# Mutating a minibinder against a Ligilactobacillus NAD(P)-binding protein

The surface this minibinder covered was mostly loops, bordered by strands and helices, on an NAD(P)-binding domain-containing protein from Ligilactobacillus. It mixed aromatic and aliphatic patches with charged side chains and exposed backbone.

Target sequence: MKRGKKMKVGVIAANGRAGRRVVKRCVEEGFDVTAIVRHENQTAAQNVLLKDLFDLTTDDVKDFDVVVDAFGVWDAGDVGLHVSSMQHLISILQKTDIRLIVVGGAGSLIADSETNMQLVDTKDFPEEARPVAKAMSVAFDNLRISKDLRWTYVSPAVNFKPTDESQGHYVIVTGDNLSFDKDGKSEISYADFARALVDEIENDKHENQRISVRW

Starting binder, 73 residues: MTALERIRRQARDELAAAFPEYAEELLAIPVSDPNAFEALAQILRQTDQSEMTPEQRDVKERYLFFLGFGARR

Computed backbone of the complex, before any changes:
Amino acid sequence: MKRGKKMKVGVIAANGRAGRRVVKRCVEEGFDVTAIVRHENQTAAQNVLLKDLFDLTTDDVKDFDVVVDAFGVWDAGDVGLHVSSMQHLISILQKTDIRLIVVGGAGSLIADSETNMQLVDTKDFPEEARPVAKAMSVAFDNLRISKDLRWTYVSPAVNFKPTDESQGHYVIVTGDNLSFDKDGKSEISYADFARALVDEIENDKHENQRISVRW
Amino acid sequence: MTALERIRRQARDELAAAFPEYAEELLAIPVSDPNAFEALAQILRQTDQSEMTPEQRDVKERYLFFLGFGARR
């Protein structure tokens, strides 16, 4: 963290549902925020870098303290882009001091500790989402084995509510296991997820770790 | 209770709250049933999507199509 200077944060896919909330919270915290987008910026970011993720170079990002990856695709024909985009970000950020923070998925969390089975591999996991979630899991595997990179992978809870509901708190859980509150629920809103992610930018407590977030 | 049973309970209970006309049928599905999600989906397959509220569509999609994903749309 650079003392006496505003934190500089680049947010990839800033116009998305998660990206917009990350930008909003970063701006509220007084960070210098750049929306990295392919089309007109629709966020509160002070700056815009109009560029496809795959066209980013180390020079494009060299002045950021943190890059947030909120990229996602849902078309079955495009799921490989989760893997290739991660590989590209690793390649341009390796051997830099820039932190990569990823808006992750819950599919790679362990749902059965006896078999070490990921949620995405359970019968319970929806078939239509399985290709996307498997691709995200492979992308995370590549991130986890990378070298010379400062990364944090932030998985949501099972029930990731696309709302601005706030309970005024959250719980961070380190490691790969699904976590539940005292009532047996795994849930978080997009707004409180973004709050937890942005707090991690400031606190820098979970380098080269996967965390998950729930209420 | 296992993690999967907790996920099934959470899904069943929230779906039942969102679809009160199917609540009795949804709540009858045991959380210990390894086919619970398929059974929940089968009950809700008869719903007309054009007649659902945005909340109902969201809850159905979150649990039956997008369970626990980081939706970066």

All structures and binding effects here were computed rather than measured. Each round was compared with the parent sequence, meaning the best design up to that point. The binder initially made contact mainly through helices 1 and 4 and its C-terminal tail.

## Round 1: L4K/L64F

The L4K/L64F variant was predicted to bind far more weakly than the parent sequence. Binder L4 had rested against target T122, while L64 only grazed target P126. The variant could not be placed reliably, so neither the added charge nor the ring could be blamed individually.

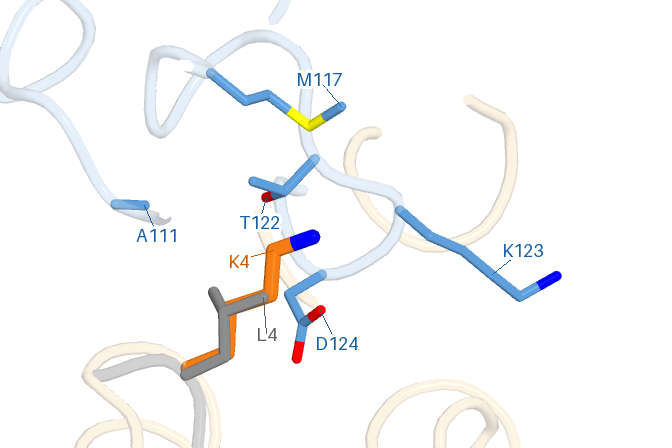
L4K laid onto the earlier pose near target T122, K123 and D124, with the old side chain gray, the new one orange and target residues blue. Throughout, dashed lines are the polar contacts of just the one model drawn; only those that persist from model to model count as bonds in the text.

## Round 2: R8I/L64W

Carrying R8I/L64W, the binder was expected to be much weaker. Binder R8 had formed a salt bridge with target D124, which isoleucine cannot do, and tryptophan added bulk near target P126. Either could have mattered, as no dependable pose emerged.

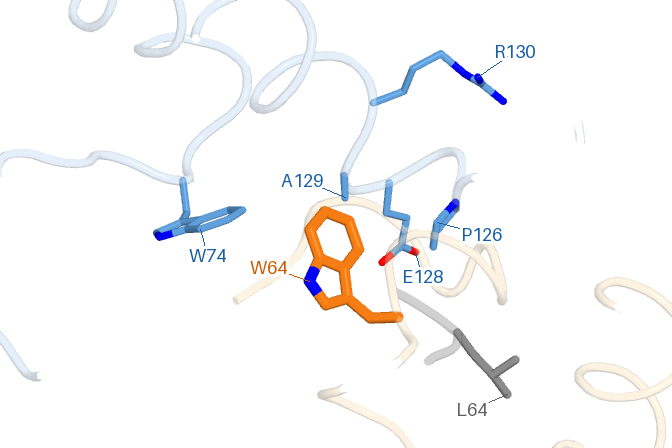
L64W laid onto the earlier pose near target P126, E128 and A129.

## Round 3: R8H/R73V

With R8H/R73V, predicted recognition deteriorated sharply, and the pose was uncertain. Histidine, shorter and mostly neutral, was probably a poor substitute for arginine opposite target D124. Binder R73 had lain against target W74 and shared a backbone hydrogen bond with target R17, despite their like charges.

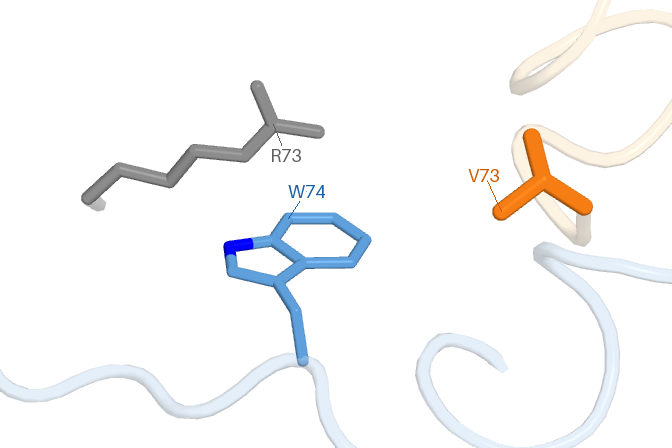
R73V laid onto the earlier pose beside target W74.

## Round 4: F37W

For F37W, computed binding was weaker than the parent's. Binder F37, in helix 3, had leaned on target D124. The larger indole may not have fitted there, although no trustworthy pose was available to confirm that.

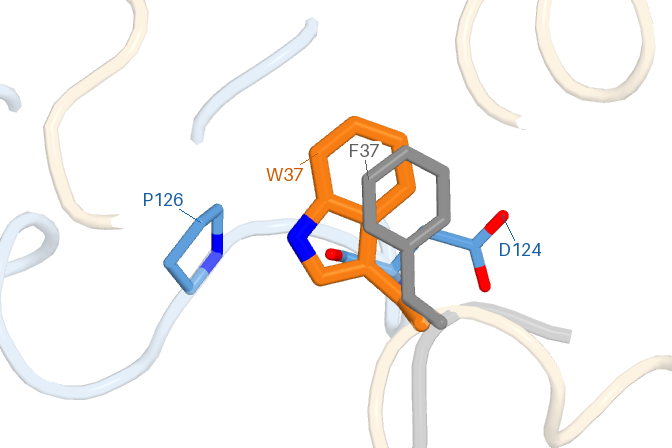
F37W with target D124 and P126.

## Round 5: A71T/R72T

Carrying A71T/R72T, the binder was predicted to bind about as well as its parent, which was retained. Binder T71 settled against target W74 and V132, where alanine had made only glancing contacts. Binder R72 had formed a salt bridge with target D69 and several hydrogen bonds to target backbone; T72 instead touched target V103 and F160. New packing may have offset the lost polar contacts.

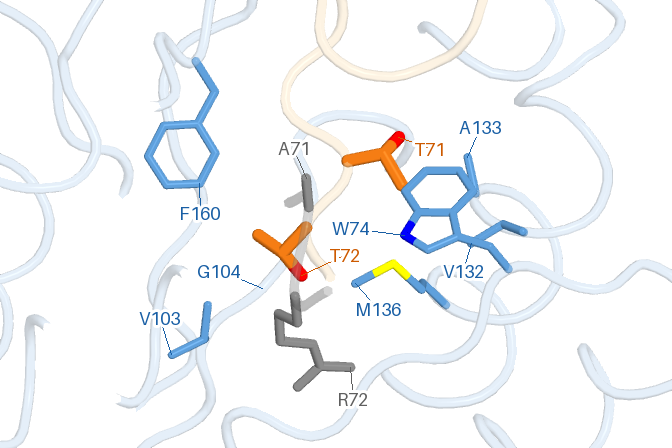
A71T/R72T with target W74, V103, V132 and F160.

## Round 6: A3L/R6Y

A3L/R6Y made modelled recognition much worse and left no convincing pose. Binder A3 and R6 had both sat against target F180. Enlarging one and replacing the other with a rigid ring may have crowded that shared contact.

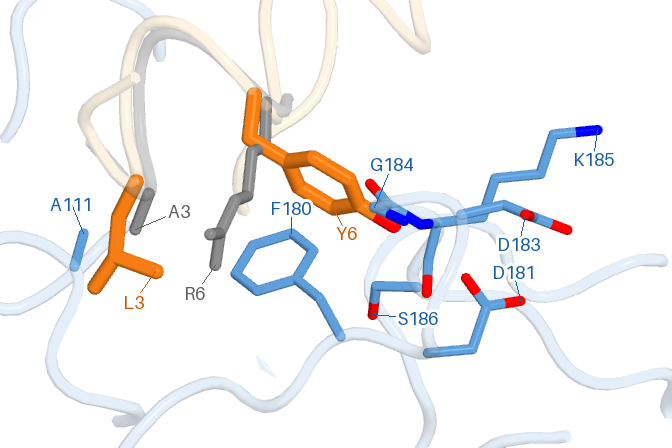
A3L/R6Y laid onto the earlier pose near target F180, G184 and K185.

## Round 7: G70M

The G70M variant had weaker predicted binding and no reliable placement. Binder G70 had lightly brushed target W74, G104, G105, A106 and their neighbors. I suspect that methionine lacked room, or that the tail needed glycine's backbone freedom.

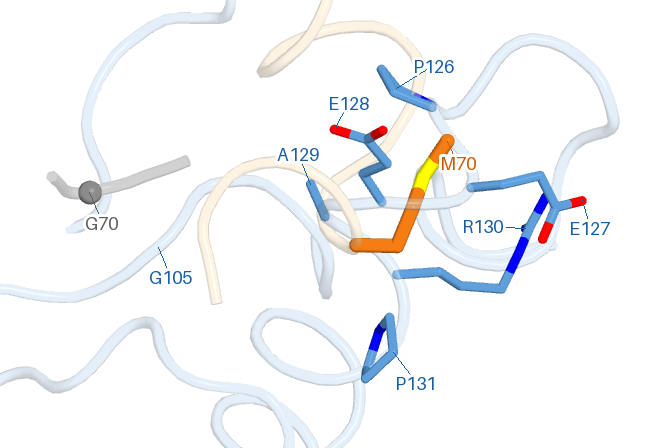
G70M laid onto the earlier pose near target G105, P126 and A129.

## Round 8: A71I/R73D

Carrying A71I/R73D, the binder was expected to bind more strongly, and it became the parent sequence. Binder I71 skimmed target W74 and Y190 as alanine had, and also reached F160. Binder D73 only grazed target W74, but the positive side chain near target R17 was gone. Relieved repulsion was a plausible explanation, though neither mutation was tested alone.

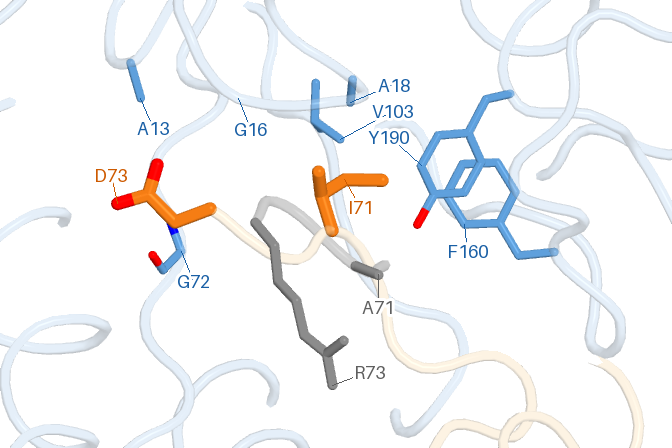
A71I/R73D with target V103, F160 and Y190.

## Round 9: E14F/L67R

With E14F/L67R, predicted recognition declined. Binder E14 had sat near the like-charged target E187, and F14 made no lasting contact. Binder position 67 traded a faint touch on target V158 for one on P126. Despite new tail packing, binder R62 stopped resting on target K161 and binder Y63 lost its hydrogen bond to target N159, which may have contributed.

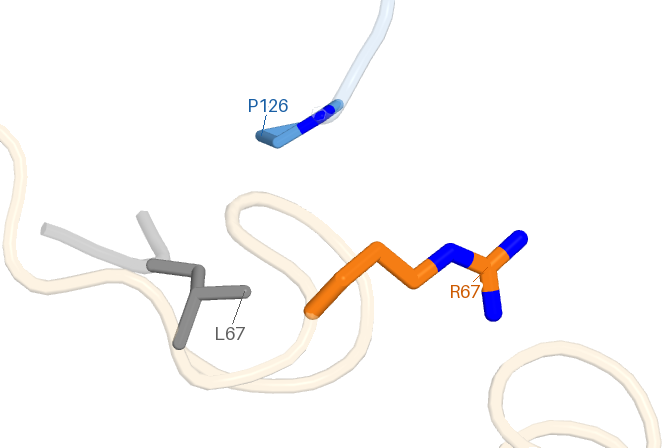
L67R near target P126, with the old binder laid onto the new pose.

## Round 10: L4M/R62K

Computed binding of the L4M/R62K variant was weaker than the parent's. Binder M4 kept target T122 and D124 and exchanged A111 for L119. Binder R62 had hydrogen-bonded to target N159 and rested on K161, whereas lysine scarcely reached either. That loss seemed the likelier cause, despite a new hydrogen bond from binder Q10 to target E187.

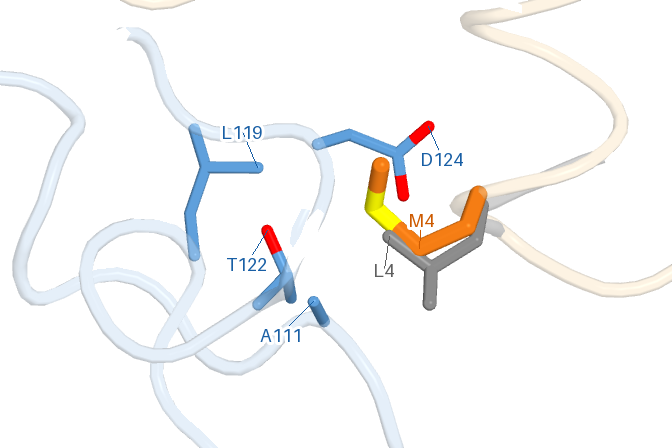
L4M with target A111, L119, T122 and D124.

## Round 11: L4E/E14D

Carrying L4E/E14D, the binder was predicted to be far weaker, and its pose was unresolved. Binder L4 had nestled against target A111, T122 and D124, so glutamate probably brought acid against acid. Binder D14 shortened the side chain while keeping a negative charge where glutamate had neighbored target E187.

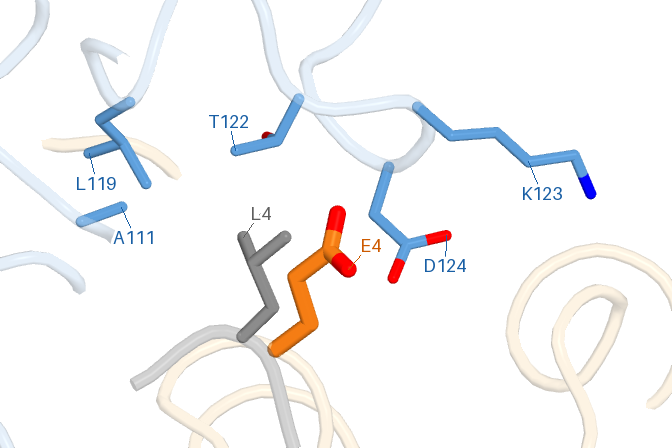
L4E with target A111, T122 and D124.

## Round 12: E55D/F66G

E55D/F66G improved predicted recognition, and both mutations were carried forward. Binder position 55 had no persistent target contact before or after. Binder F66 had lain on target W74, while G66 merely brushed target P126 and A129, and binder R62 lost its contact with target K161. The contacts did not explain the gain; perhaps glycine let the tail settle differently.

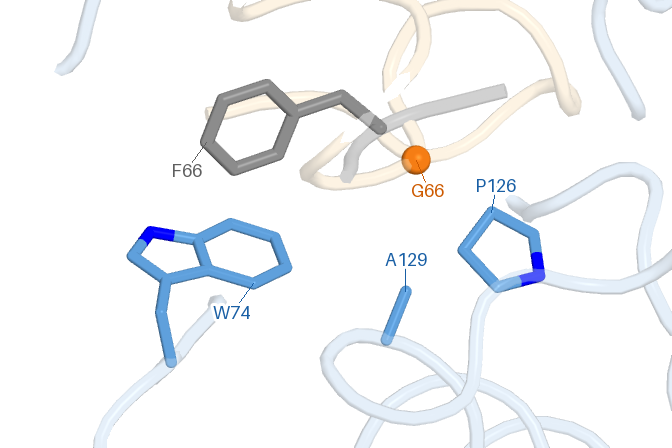
F66G with target W74, P126 and A129.

## Round 13: I7F/Y63F

The I7F/Y63F variant was computed to bind more weakly than its parent. Binder I7 had bridged target V158 and F180; F7 kept V158 but left F180 for L119 and D124. Binder F63 pressed on target N159, which tyrosine had only skimmed. Binder A3 also lost target F180, and binder E14 lost its hydrogen bond to target N159, suggesting that helix 1 had shifted.

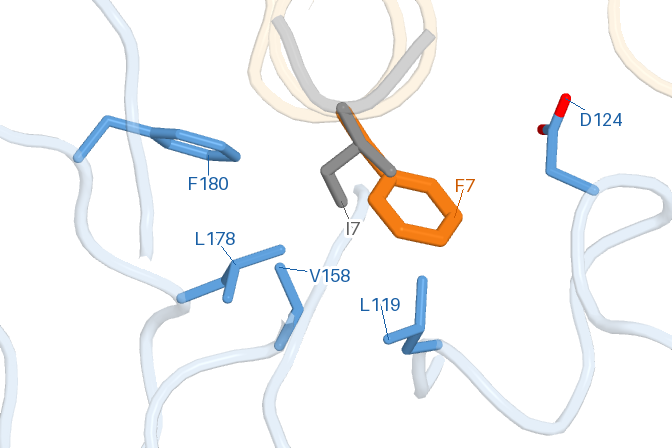
I7F with target L119, D124, V158 and F180.

## Round 14: R72P

Carrying R72P alone, the binder was predicted to be stronger, and it became the parent sequence. Binder R72 had hydrogen-bonded to the backbone of target A70 and F71 while touching V103, F160 and Y190. Proline fitted against target V103, G104, M136 and F160, with a backbone hydrogen bond to W74. A compact ring probably suited this largely nonpolar site and may have stiffened the tail.

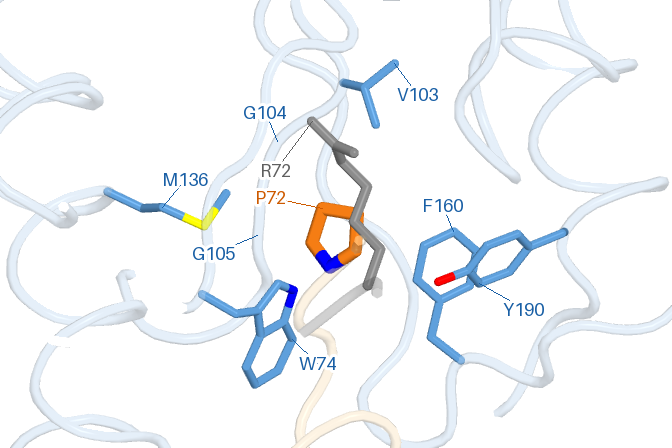
R72P with target W74, V103, G104, M136 and F160.

## Round 15: A3G/Q10G

With A3G/Q10G, modelled recognition worsened. Binder G3 barely reached target F180, where alanine had made solid contact. Binder Q10 had lain along target K185 and hydrogen-bonded to the S186 backbone, and glycine kept neither interaction. Two glycines may also have destabilized helix 1.

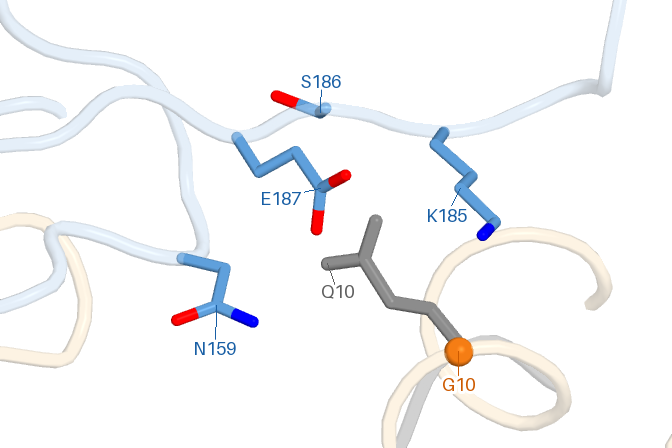
Q10G with target K185, S186 and E187.

## Round 16: A41Q/L67R

Predicted binding of the A41Q/L67R variant was stronger, so both mutations were kept. Binder Q41 just reached target P126, where alanine had made no stable contact. Binder L67 had touched target P162 and shared a backbone hydrogen bond with F160; R67 instead lay against target W74, possibly a cation–π interaction. Binder L4 and R8 gained packing on target D124, and binder F37 on P126, while binder F69 lost some contacts. L67R had also been in the round 9 variant, so its value may have depended on its partner or the altered tail.

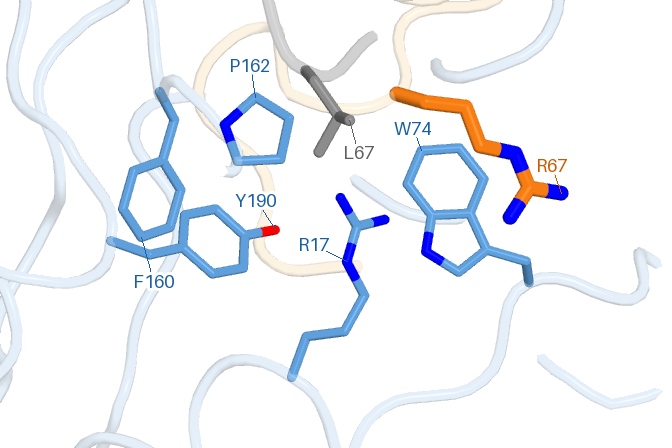
L67R with target W74, F160 and P162.

## Round 17: L4M/F69L

Carrying L4M/F69L, the binder was expected to be weaker. Binder M4 added target A111 and L119 to its contacts, but binder R8 stopped packing on target D124. Binder F69 had spanned target L119, F125, P126 and V158, and leucine no longer reached L119, perhaps underfilling that hydrophobic patch.

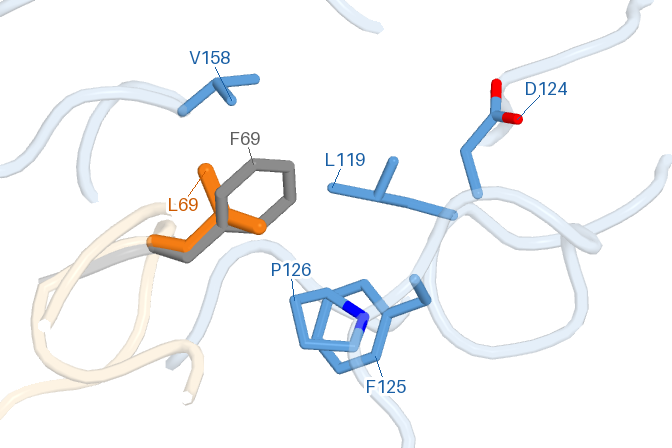
F69L with target L119, F125, P126 and V158.

## Round 18: L4M/E14F

L4M/E14F reduced predicted recognition. Binder M4 touched target T122 and D124 just as leucine had. Binder F14 could not keep glutamate's hydrogen bond to target N159, and binder P72 lost contact with target M136. The missing hydrogen bond was a reasonable suspect, but every variant containing L4M had fallen short, so the blame stayed ambiguous.

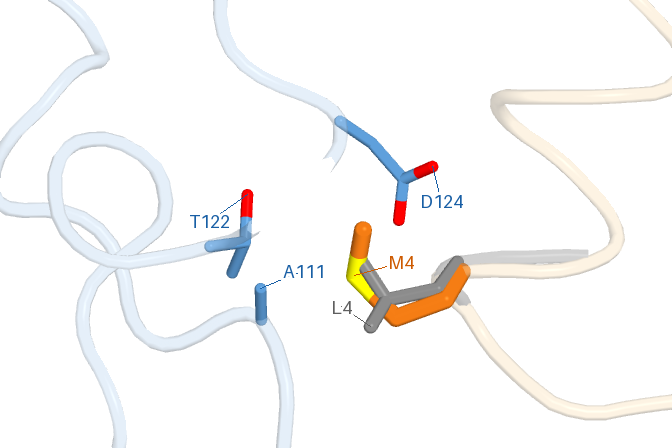
L4M with target A111, T122 and D124.

## The resulting design

The best design came from round 16 and carried A41Q/E55D/F66G/L67R/A71I/R72P/R73D. It was predicted to bind far better than the start, with a confidently modelled interface.

Final sequence: MTALERIRRQARDELAAAFPEYAEELLAIPVSDPNAFEALQQILRQTDQSEMTPDQRDVKERYLFGRGFGIPD

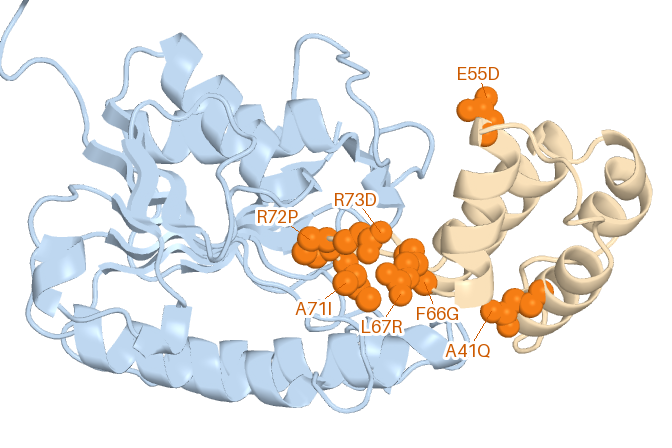
The final complex, with the target pale blue, the binder pale orange and side chains that differ from the start as orange spheres.

## What this target wanted from a binder

The predictions favored a closely fitting tail. Binder F69 covered the hydrophobic patch around target F125 and V158, and binder G70 hydrogen-bonded to the backbone of target A106 and V158. Binder I71 and P72 supplied nonpolar packing, against target W74 and F125 and against V103, M136 and F160, respectively. Binder R67 lay on target W74, and acidic binder D73 formed a salt bridge with target R17.

In the helices, the predictions favored keeping the original contacts. Binder A3, R6 and I7 packed around target F180, while binder L4, positively charged R8 and aromatic F37 met target D124. Binder Q10 hydrogen-bonded to the target S186 backbone, and binder E14 and R62 to target N159.

The clearest things to avoid were methionine at binder position 70 and tryptophan at 37, both tested alone, along with arginine at 72 where proline was an option. Paired mutations argued more tentatively against charge at binder position 4, extra bulk facing target F180, and losing the polar contacts to target D124, N159 and S186.